Client: My target is a bacterial DUF2017 domain-containing protein, and I have a 70-residue minibinder for it.

Target sequence: MKVVPTLEGGLKIDVETATDWLVLEQIPGDAMDNGAEGLPERLGALMDDDCDWDEVVIPELKTFFSGQLRRVREVLKQAQDEAGDDGDDDAGAVFIGREDAGDWYGALNQARLSLETRYKFGPTDGIESLEAFPEAKRSAFIRSQFYCALQSILLEYVLD

Starting binder: GKTMRERLKLRFLGFLREQGLAEEIAIRALSRRAGSPEERAAVRRRVKRDFGRIVRDGDRDLQRELRFYP

The predicted pose of the binder on its target:
Amino acid sequence: MKVVPTLEGGLKIDVETATDWLVLEQIPGDAMDNGAEGLPERLGALMDDDCDWDEVVIPELKTFFSGQLRRVREVLKQAQDEAGDDGDDDAGAVFIGREDAGDWYGALNQARLSLETRYKFGPTDGIESLEAFPEAKRSAFIRSQFYCALQSILLEYVLD
Amino acid sequence: GKTMRERLKLRFLGFLREQGLAEEIAIRALSRRAGSPEERAAVRRRVKRDFGRIVRDGDRDLQRELRFYP
């Protein structure tokens, strides 16, 4: 998998293998994994004395966050459909336009936070931590590092 | 490749972006329930104060972590 900026100010992901497609499709999948608390509820726990948060704010945040995940799935589906025309699903391209970069960034953030909550790793864990992890946690950490790297590229080349 | 310091700073920038978006949504949603301009202003002040504290706490945590990666 290769990631490069485009002349239009967006990002191109060159998909080289079927595994690359599976990794990209895991972004919304990881984000939708049910933890004990969702992001809207966790933000509410940090707010002082706001009895209206659950009724008023949480529905709006859930609509916003789910909308980001839906947009990422739409872009991936379109890219897969275009790649499927040659009968080979190992190669293709995913384009993240400037208009979509915010939704991709948010989806990646949701996926990372879900994995960090579920598997109990944090910002001080690094590649050296992998040997101590069970297989499922190791896989999740590798995905989390990829999501972080992609967010970094979006911030550097697309999002300002 | 990127150093741990650069990764921590980029993670913090992502945190700020997400907090800013959630703040805007919260202000908008809560302001729709306010019955007067004074109540809308109070909502905005309260939400900005709480998110300001969250951001300051996040910055303090970042500075603590950066001491381990000079």
């Amino acid at each position: 998998m290769k990631v490069v900026p485009t002349l239009e100010g967006g990002l191109k992901i060159d998909v080289e293998t079927a595994t690359d497609w599976l990794v990209l499709e895991q972004i919304p999948g990881d984000a939708m994994d049910n933890g004990a608390e969702g992001l809207p509820e966790r933000l509410g726990a940090l707010m002082d004395d706001d009895c209206d948060w659950d009724e008023v704010v949480i529905p709006e945040l859930k609509t916003f966050f789910s909308g980001q995940l839906r947009r990422v799935r739409e872009v991936l589906k379109q890219a897969q459909d275009e790649a499927g025309d040659d009968g080979d699903d190992d190669a293709g391209a995913v384009f993240i336009g400037r208009e979509d970069a915010g939704d991709w960034y948010g989806a990646l953030n949701q996926a990372r936070l879900s994995l960090e909550t579920r598997y109990k790793f944090g910002p001080t864990d690094g590649i050296e931590s992998l040997e101590a992890f069970p297989e499922a946690k190791r896989s999740a950490f590798i995905r989390s590092q990829f999501y972080c790297a992609l967010q970094s590229i979006l911030l550097e080349y697309v999002l300002d | 490749g990127k150093t741990m310091r650069e990764r921590l700073k980029l993670r913090f920038l992502g945190f700020l972006r997400e907090q800013g978006l959630a703040e805007e949504i919260a202000i908008r949603a809560l302001s729709r329930r306010a019955g007067s301009p004074e109540e809308r202003a109070a909502v905005r002040r309260r939400v900005k104060r709480d998110f300001g504290r969250i951001v300051r706490d996040g910055d303090r945590d970042l500075q603590r972590e950066l001491r381990f990666y000079p």

What is the site like?

Consultant: It is mostly helical, with hydrophobic target residues such as Trp53, Val57, Leu61 and Phe64 among acidic ones such as Asp48, Glu55 and Glu60. The binder lays two helices against it. All structures and binding outcomes here are computed predictions, not measurements. Each variant is compared with the template, the best design so far.

Client: On the starting binder, what's the verdict on Leu13 to Pro with Arg17 to Leu?

Consultant: Neutral: predicted binding is about unchanged, so the template stays. In the first helix, Pro13 meets target Arg112, whereas leucine grazes Tyr105 and Leu155. Leu17 keeps target Tyr105 but loses Leu159. The binder also shifts, and its Arg11 loses a salt bridge to target Glu116.

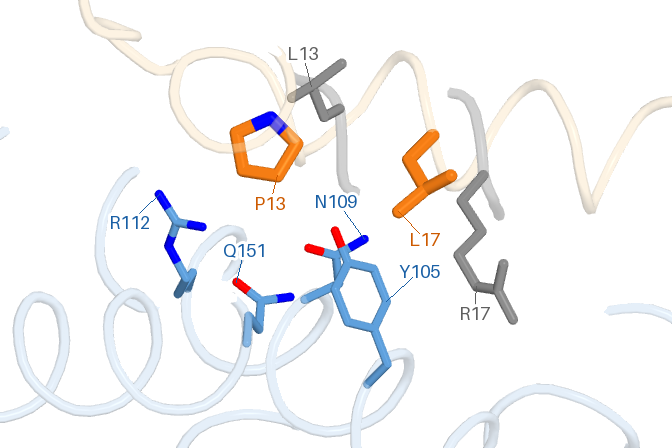
Leu13 to Pro and Arg17 to Leu near target Tyr105 and Arg112, with the old binder laid onto the new pose, old side chains gray, new ones orange and target residues blue. Dashes in these pictures mark polar contacts in a single prediction; a bond that most other predictions lack is treated as absent in the text.

Client: Does Leu8 to Thr with Leu30 to Val favour binding or disfavour it?

Consultant: Disfavours it in the prediction, with no reliable pose. In the template, Leu30 rests on target Val56 and Val57, while Leu8 only brushes target Pro123. Valine may be too short at 30, though either mutation could be responsible.

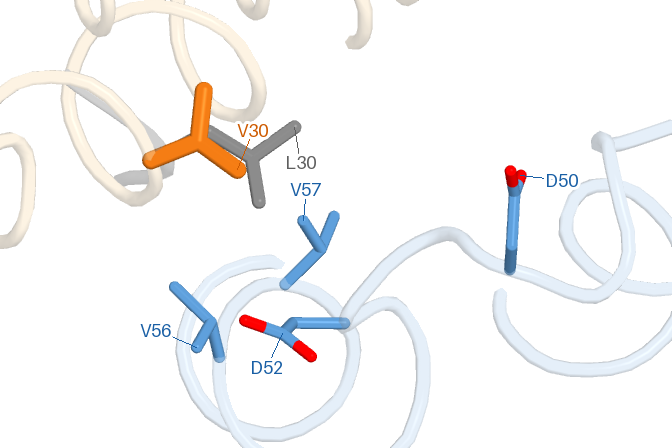
Leu30 to Val beside target Val56 and Val57.

Client: Does Arg53 to Leu with Glu65 to Tyr improve complementarity at the interface?

Consultant: No, predicted binding worsens sharply, and the placement is uncertain. On the second helix, Arg53 hydrogen-bonds to the target's Leu46 backbone and pairs with its Asp48. Leucine's side chain can do neither. Replacing Glu65, which lies against target Pro123, may contribute.

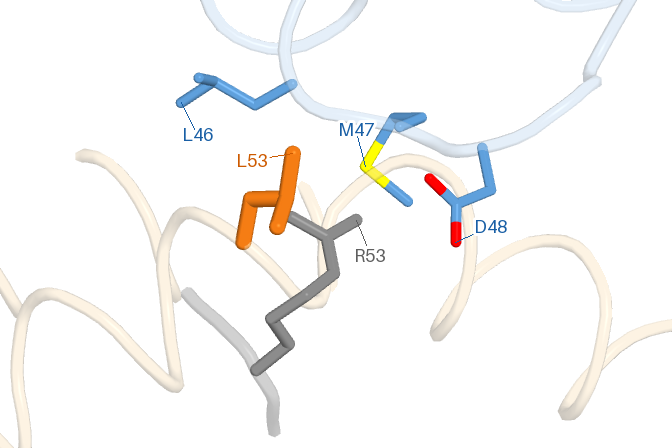
Arg53 to Leu, laid onto the earlier pose, near target Leu46 and Asp48.

Client: What's the verdict on Ala26 to Trp with Tyr69 to Thr?

Consultant: Unfavourable, with far weaker predicted binding and no dependable pose. Ala26 tucks against target Trp53 and Val57, where an indole ring probably lacks room. Tyr69, in the binder's tail, only skims target Thr124, making it the less likely cause.

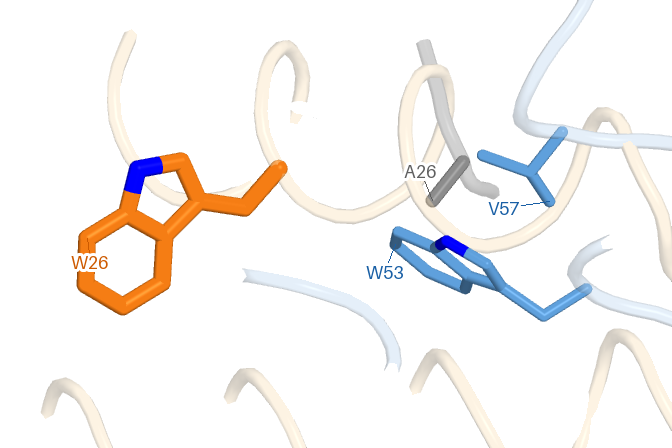
Ala26 to Trp, laid onto the earlier pose, against target Trp53 and Val57.

Client: Does Leu13 to Arg with Phe68 to Arg favour binding or disfavour it?

Consultant: It strongly favours predicted binding, and this becomes the template. The mutated residues' contacts don't explain why: Arg13 grazes target Tyr105 and Leu155 just as leucine does, and position 68 has no steady partner either way. Elsewhere, binder Met4 gains target Thr124 and binder Phe51 gains target Leu43, while some other packing is lost. Added positive charge may suit this acidic target.

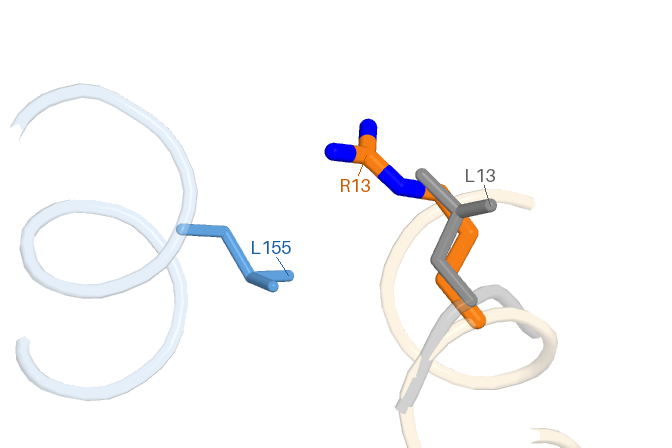
Leu13 to Arg near target Leu155.

Client: Does Ala29 to Lys with Arg46 to Met improve the fit?

Consultant: No, modelled binding is far worse, with no settled pose. Ala29 sits against target Glu60, so lysine might seem attractive, but a long side chain may crowd this spot. Replacing Arg46, which brushes target Asp49 and Cys51, also removes a positive charge near an acidic loop.

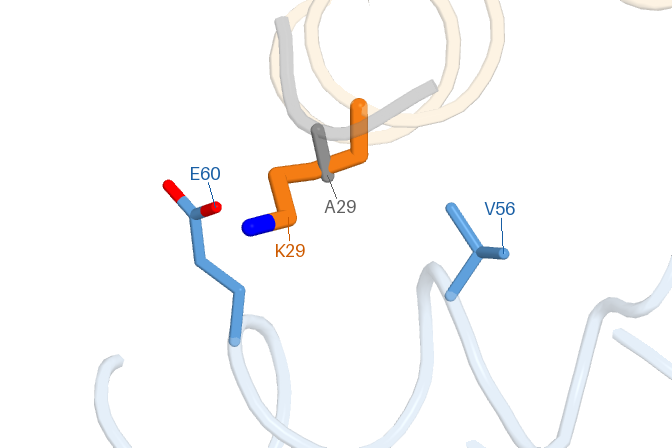
Ala29 to Lys beside target Val56 and Glu60.

Client: What's the verdict on Glu18 to Arg with Ile25 to Leu?

Consultant: Unfavourable: expected binding is much weaker, and the pose is unresolved. In the template, Glu18 touches target Leu39 and Phe65 and hydrogen-bonds to Asn109, while Ile25 nestles among target Glu60, Leu61 and Phe64. Both are well engaged, so the charge reversal and the altered branching could each matter.

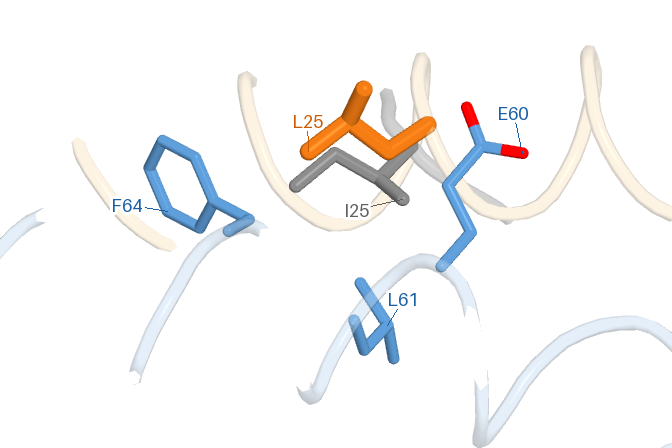
Ile25 to Leu among target Glu60, Leu61 and Phe64.

Client: Does Leu8 to Ala with Arg11 to Leu favour binding or disfavour it?

Consultant: Disfavours it, as modelled. Both positions lose their packing against target Pro123. Leu11 reaches target Cys148 and escapes the like charge of Arg112, but gives up the salt bridge to Glu116. That relief apparently doesn't cover the losses.

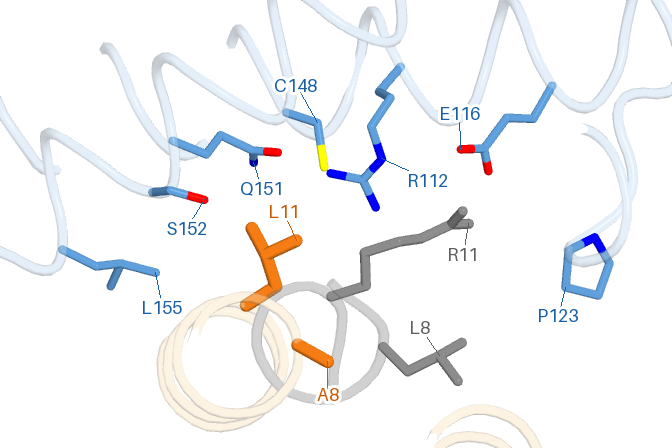
Leu8 to Ala and Arg11 to Leu near target Arg112, Glu116, Pro123 and Cys148.

Client: Does Ile54 to Leu with Gln63 to Leu improve complementarity?

Consultant: No, predicted binding falls steeply, leaving no trustworthy pose. Ile54 leans on target Leu46, whereas Gln63 has no steady partner. Isoleucine's shape may matter there, although Leu63 could instead affect the binder itself.

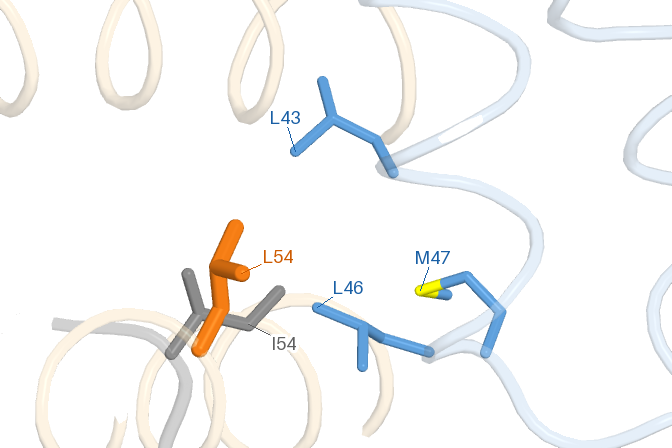
Ile54 to Leu near target Leu43, Leu46 and Met47.

Client: What's the verdict on Ile25 to Leu with Arg46 to Phe?

Consultant: Unfavourable, with far weaker computed binding and an uncertain pose. Leu25 now features in two poor variants, suggesting that the patch at target Leu61 and Phe64 prefers isoleucine's branching. It isn't isolated, though, since Arg46, lightly touching target Asp49, is also replaced in two poor variants.

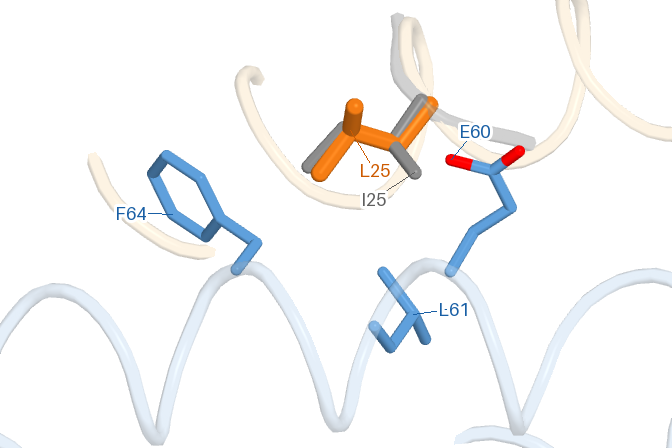
Ile25 to Leu facing target Glu60, Leu61 and Phe64.

Client: Does Glu18 to Gln with Arg32 to Lys favour binding or disfavour it?

Consultant: Neither, it seems from the prediction, so neither is kept. Gln18 still lies against target Leu39 and Phe65, without glutamate's hydrogen bond to Asn109. Lys32 preserves the salt bridge to target Glu60. A negative charge at 18 looks dispensable.

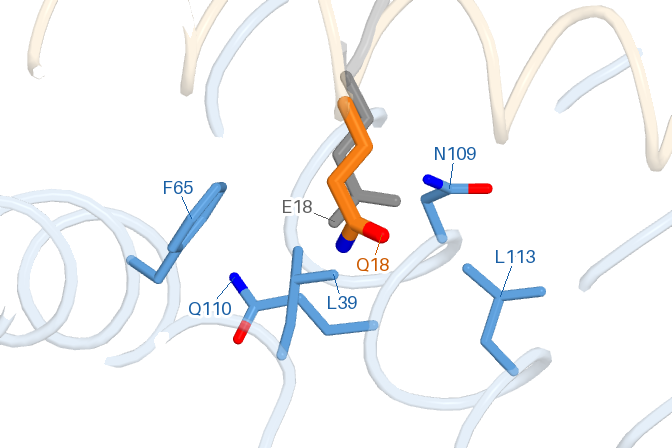
Glu18 to Gln near target Leu39, Phe65 and Asn109.

Client: Does Arg17 to Ile with Ala29 to Arg improve the interface?

Consultant: No, binding is predicted to be far worse, with no clear placement. Arg17 lies along target Tyr105 and Leu159, which isoleucine may fit poorly. Position 29 again receives a long cationic side chain beside target Glu60, strengthening the suspicion that it needs to stay small.

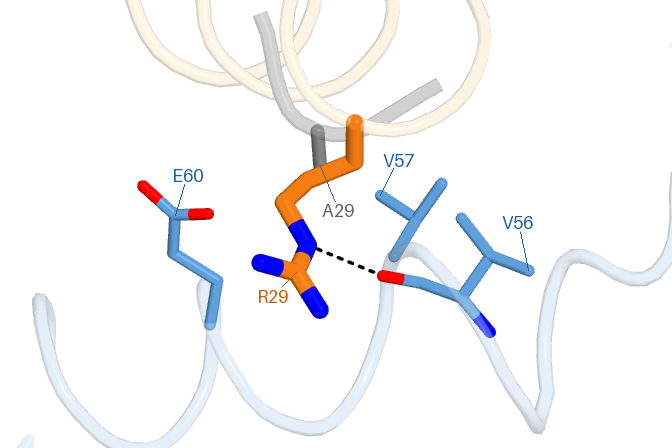
Ala29 to Arg beside target Val56, Val57 and Glu60.

Client: What's the verdict on Arg17 to Gly with Arg32 to Met?

Consultant: Unfavourable: modelled binding is much weaker, and no firm pose emerges. Glycine has no side chain to cover target Tyr105 and Leu159, and it tends to loosen helices. Methionine cannot keep the salt bridge to target Glu60. This pair doesn't separate those costs.

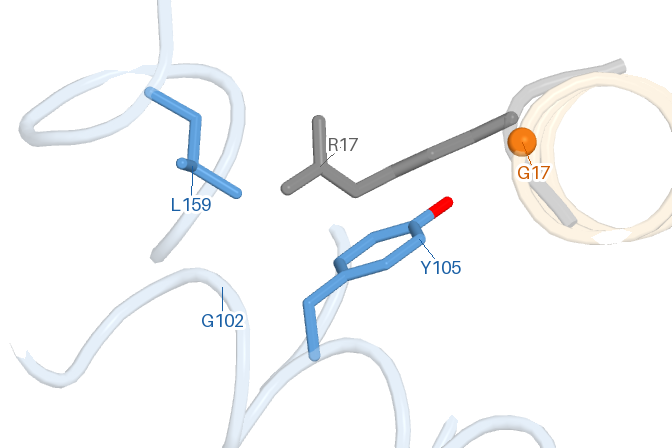
Arg17 to Gly near target Tyr105 and Leu159.

Client: Does Gln19 to Val with Phe51 to Met favour binding or disfavour it?

Consultant: Neither, by the prediction, and the template stands. Val19 grazes target Leu43 much as glutamine does. Met51 keeps target Trp53 but loses Leu43 and Met47, so this position seems to tolerate another hydrophobic side chain.

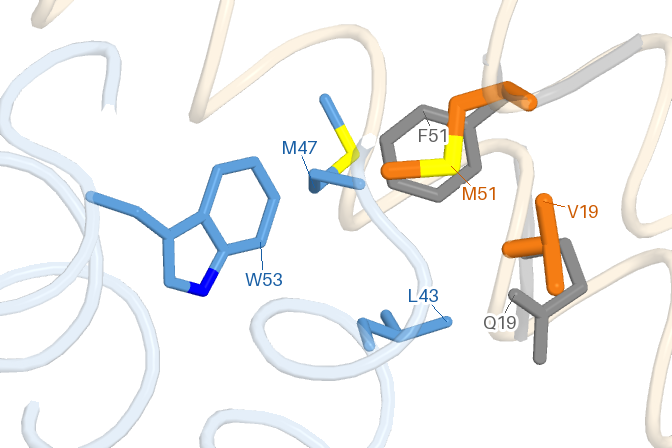
Gln19 to Val and Phe51 to Met near target Leu43, Met47 and Trp53.

Client: Does Leu21 to Met with Ile25 to Trp improve complementarity?

Consultant: No, predicted binding worsens greatly, and the pose is in doubt. In the template, Leu21 and Ile25 both press on target Phe64, with Ile25 also meeting target Glu60 and Leu61. Tryptophan may be too bulky there, though Met21 could share the blame.

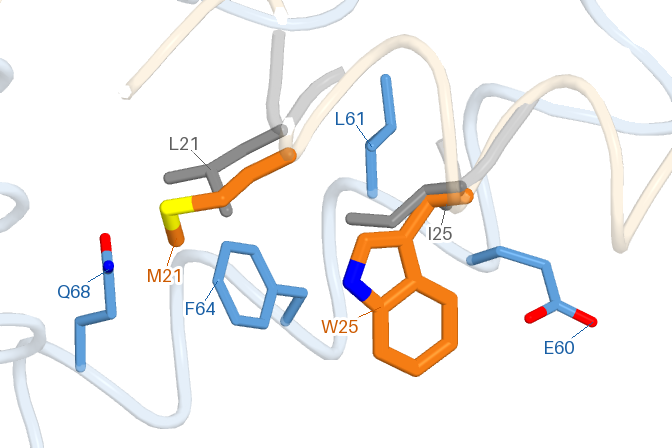
Leu21 to Met and Ile25 to Trp near target Glu60, Leu61 and Phe64.

Client: What's the verdict on Gly14 to Gln with Gln19 to Met?

Consultant: Favourable: predicted binding improves, and both join the template. Gly14 offers a backbone hydrogen bond to target Tyr105, whereas Gln14 packs against that residue and target Leu155. Met19 turns a glancing touch on target Leu43 into proper packing. Binder Arg17 also gains a hydrogen bond to the target's Leu159 backbone. Either mutation may help by filling spare space, despite some packing lost near the binder's N-terminus.

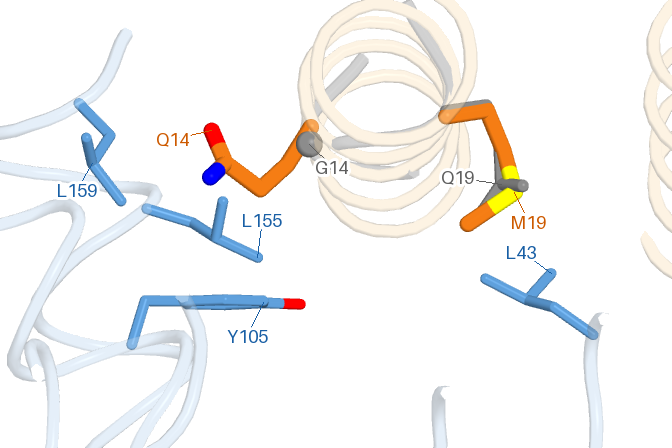
Gly14 to Gln and Gln19 to Met near target Leu43, Tyr105 and Leu155, with the old binder laid onto the new pose.

Client: Does Arg13 to Lys with Arg53 to Gly favour binding or disfavour it?

Consultant: Disfavours it heavily, as computed. In this template, Arg13 hydrogen-bonds to the backbone of target Asp160, and Arg53 holds target Leu46 and Asp48. Neither replacement keeps a steady contact. Both variants lacking Arg53 fare very badly, which suggests an anchor, although neither changes it alone.

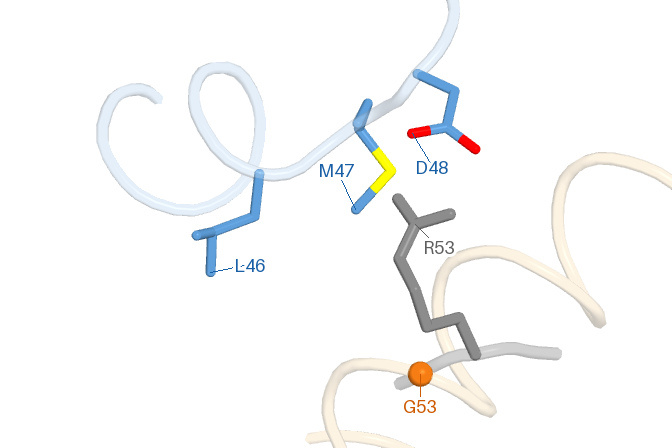
Arg53 to Gly near target Leu46, Met47 and Asp48.

Client: Does Arg33 to Gly with Asp50 to Tyr improve the fit?

Consultant: No, modelled binding is far weaker. Tyr50 avoids aspartate's like charge beside target Asp48, trades a hydrogen bond to that residue's backbone for one to Leu43's, and adds packing on target Leu46 and Trp53. Gly33, however, loses salt bridges to target Asp52 and Glu55 and contact with Val56. Those losses probably outweigh any gain.

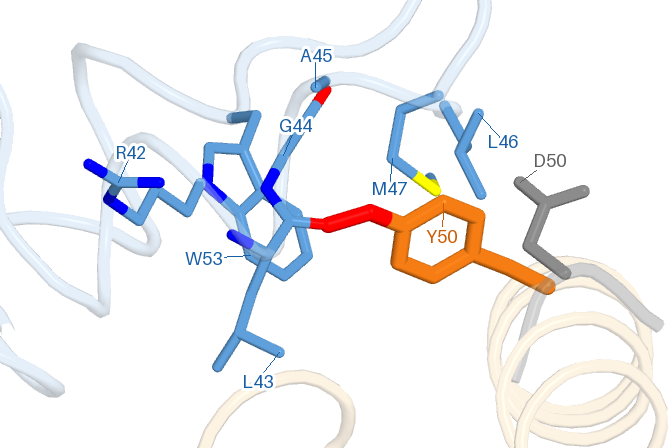
Asp50 to Tyr near target Leu43, Leu46, Met47 and Trp53.

Client: What's the verdict on Ala22 to Trp with Arg32 to Ala?

Consultant: Favourable: predicted binding improves, and both are kept. Ala22 scarcely reaches target Leu43 and Leu61, whereas Trp22 settles among target Leu39, Leu61, Phe64 and Phe65. Ala32 gives up the salt bridge to target Glu60, and binder Met19 loses its packing on target Leu43. Filling the hydrophobic pocket is the likelier source of the gain, though it isn't isolated.

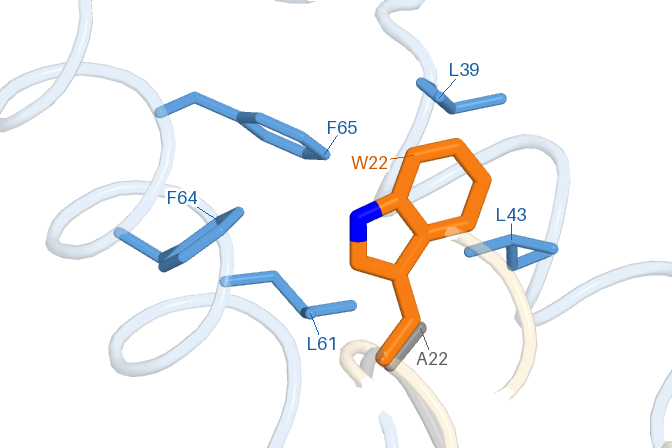
Ala22 to Trp among target Leu39, Leu61, Phe64 and Phe65.

Client: Which design is best overall?

Consultant: That latest template, which differs from the start by Arg13, Gln14, Met19, Trp22, Ala32 and Arg68. Its predicted binding is far better than the start's, and its interface is modelled with confidence.

Final binder: GKTMRERLKLRFRQFLREMGLWEEIAIRALSARAGSPEERAAVRRRVKRDFGRIVRDGDRDLQRELRRYP

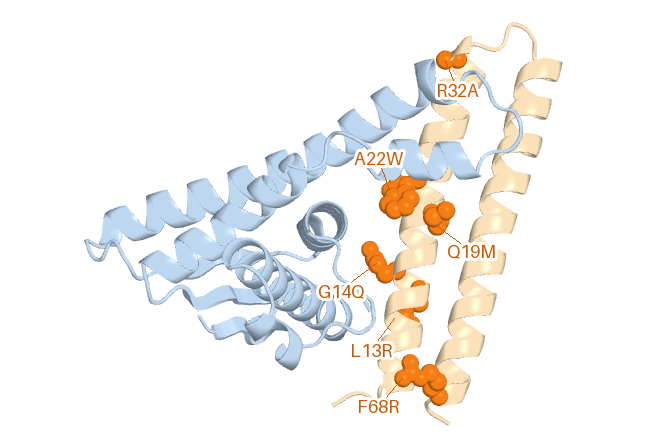
The final complex, with the target pale blue, the binder pale orange and side chains that differ from the start as orange spheres.

Client: So what does this target want from a binder?

Consultant: Mutations come in pairs here, so each preference is an inference. On the binder's first helix, the predictions favour a large aromatic at 22 and isoleucine at 25 against target Leu61 and Phe64, then small residues at 26 and 29 and leucine at 30 around target Val57. They also favour side chains at 14 and 17 that reach the target's Tyr105 to Leu159 patch. On the second helix, they favour a hydrophobic residue at 51 against target Trp53 and isoleucine at 54 against target Leu46.

Around that core, they favour binder arginines at 13, 33, 46 and 53, facing the target's acidic stretches, while the salt bridge from 32 looks expendable. They argue against bulk at 25, 26 or 29, leucine in place of either isoleucine, and glycine in place of an engaged arginine.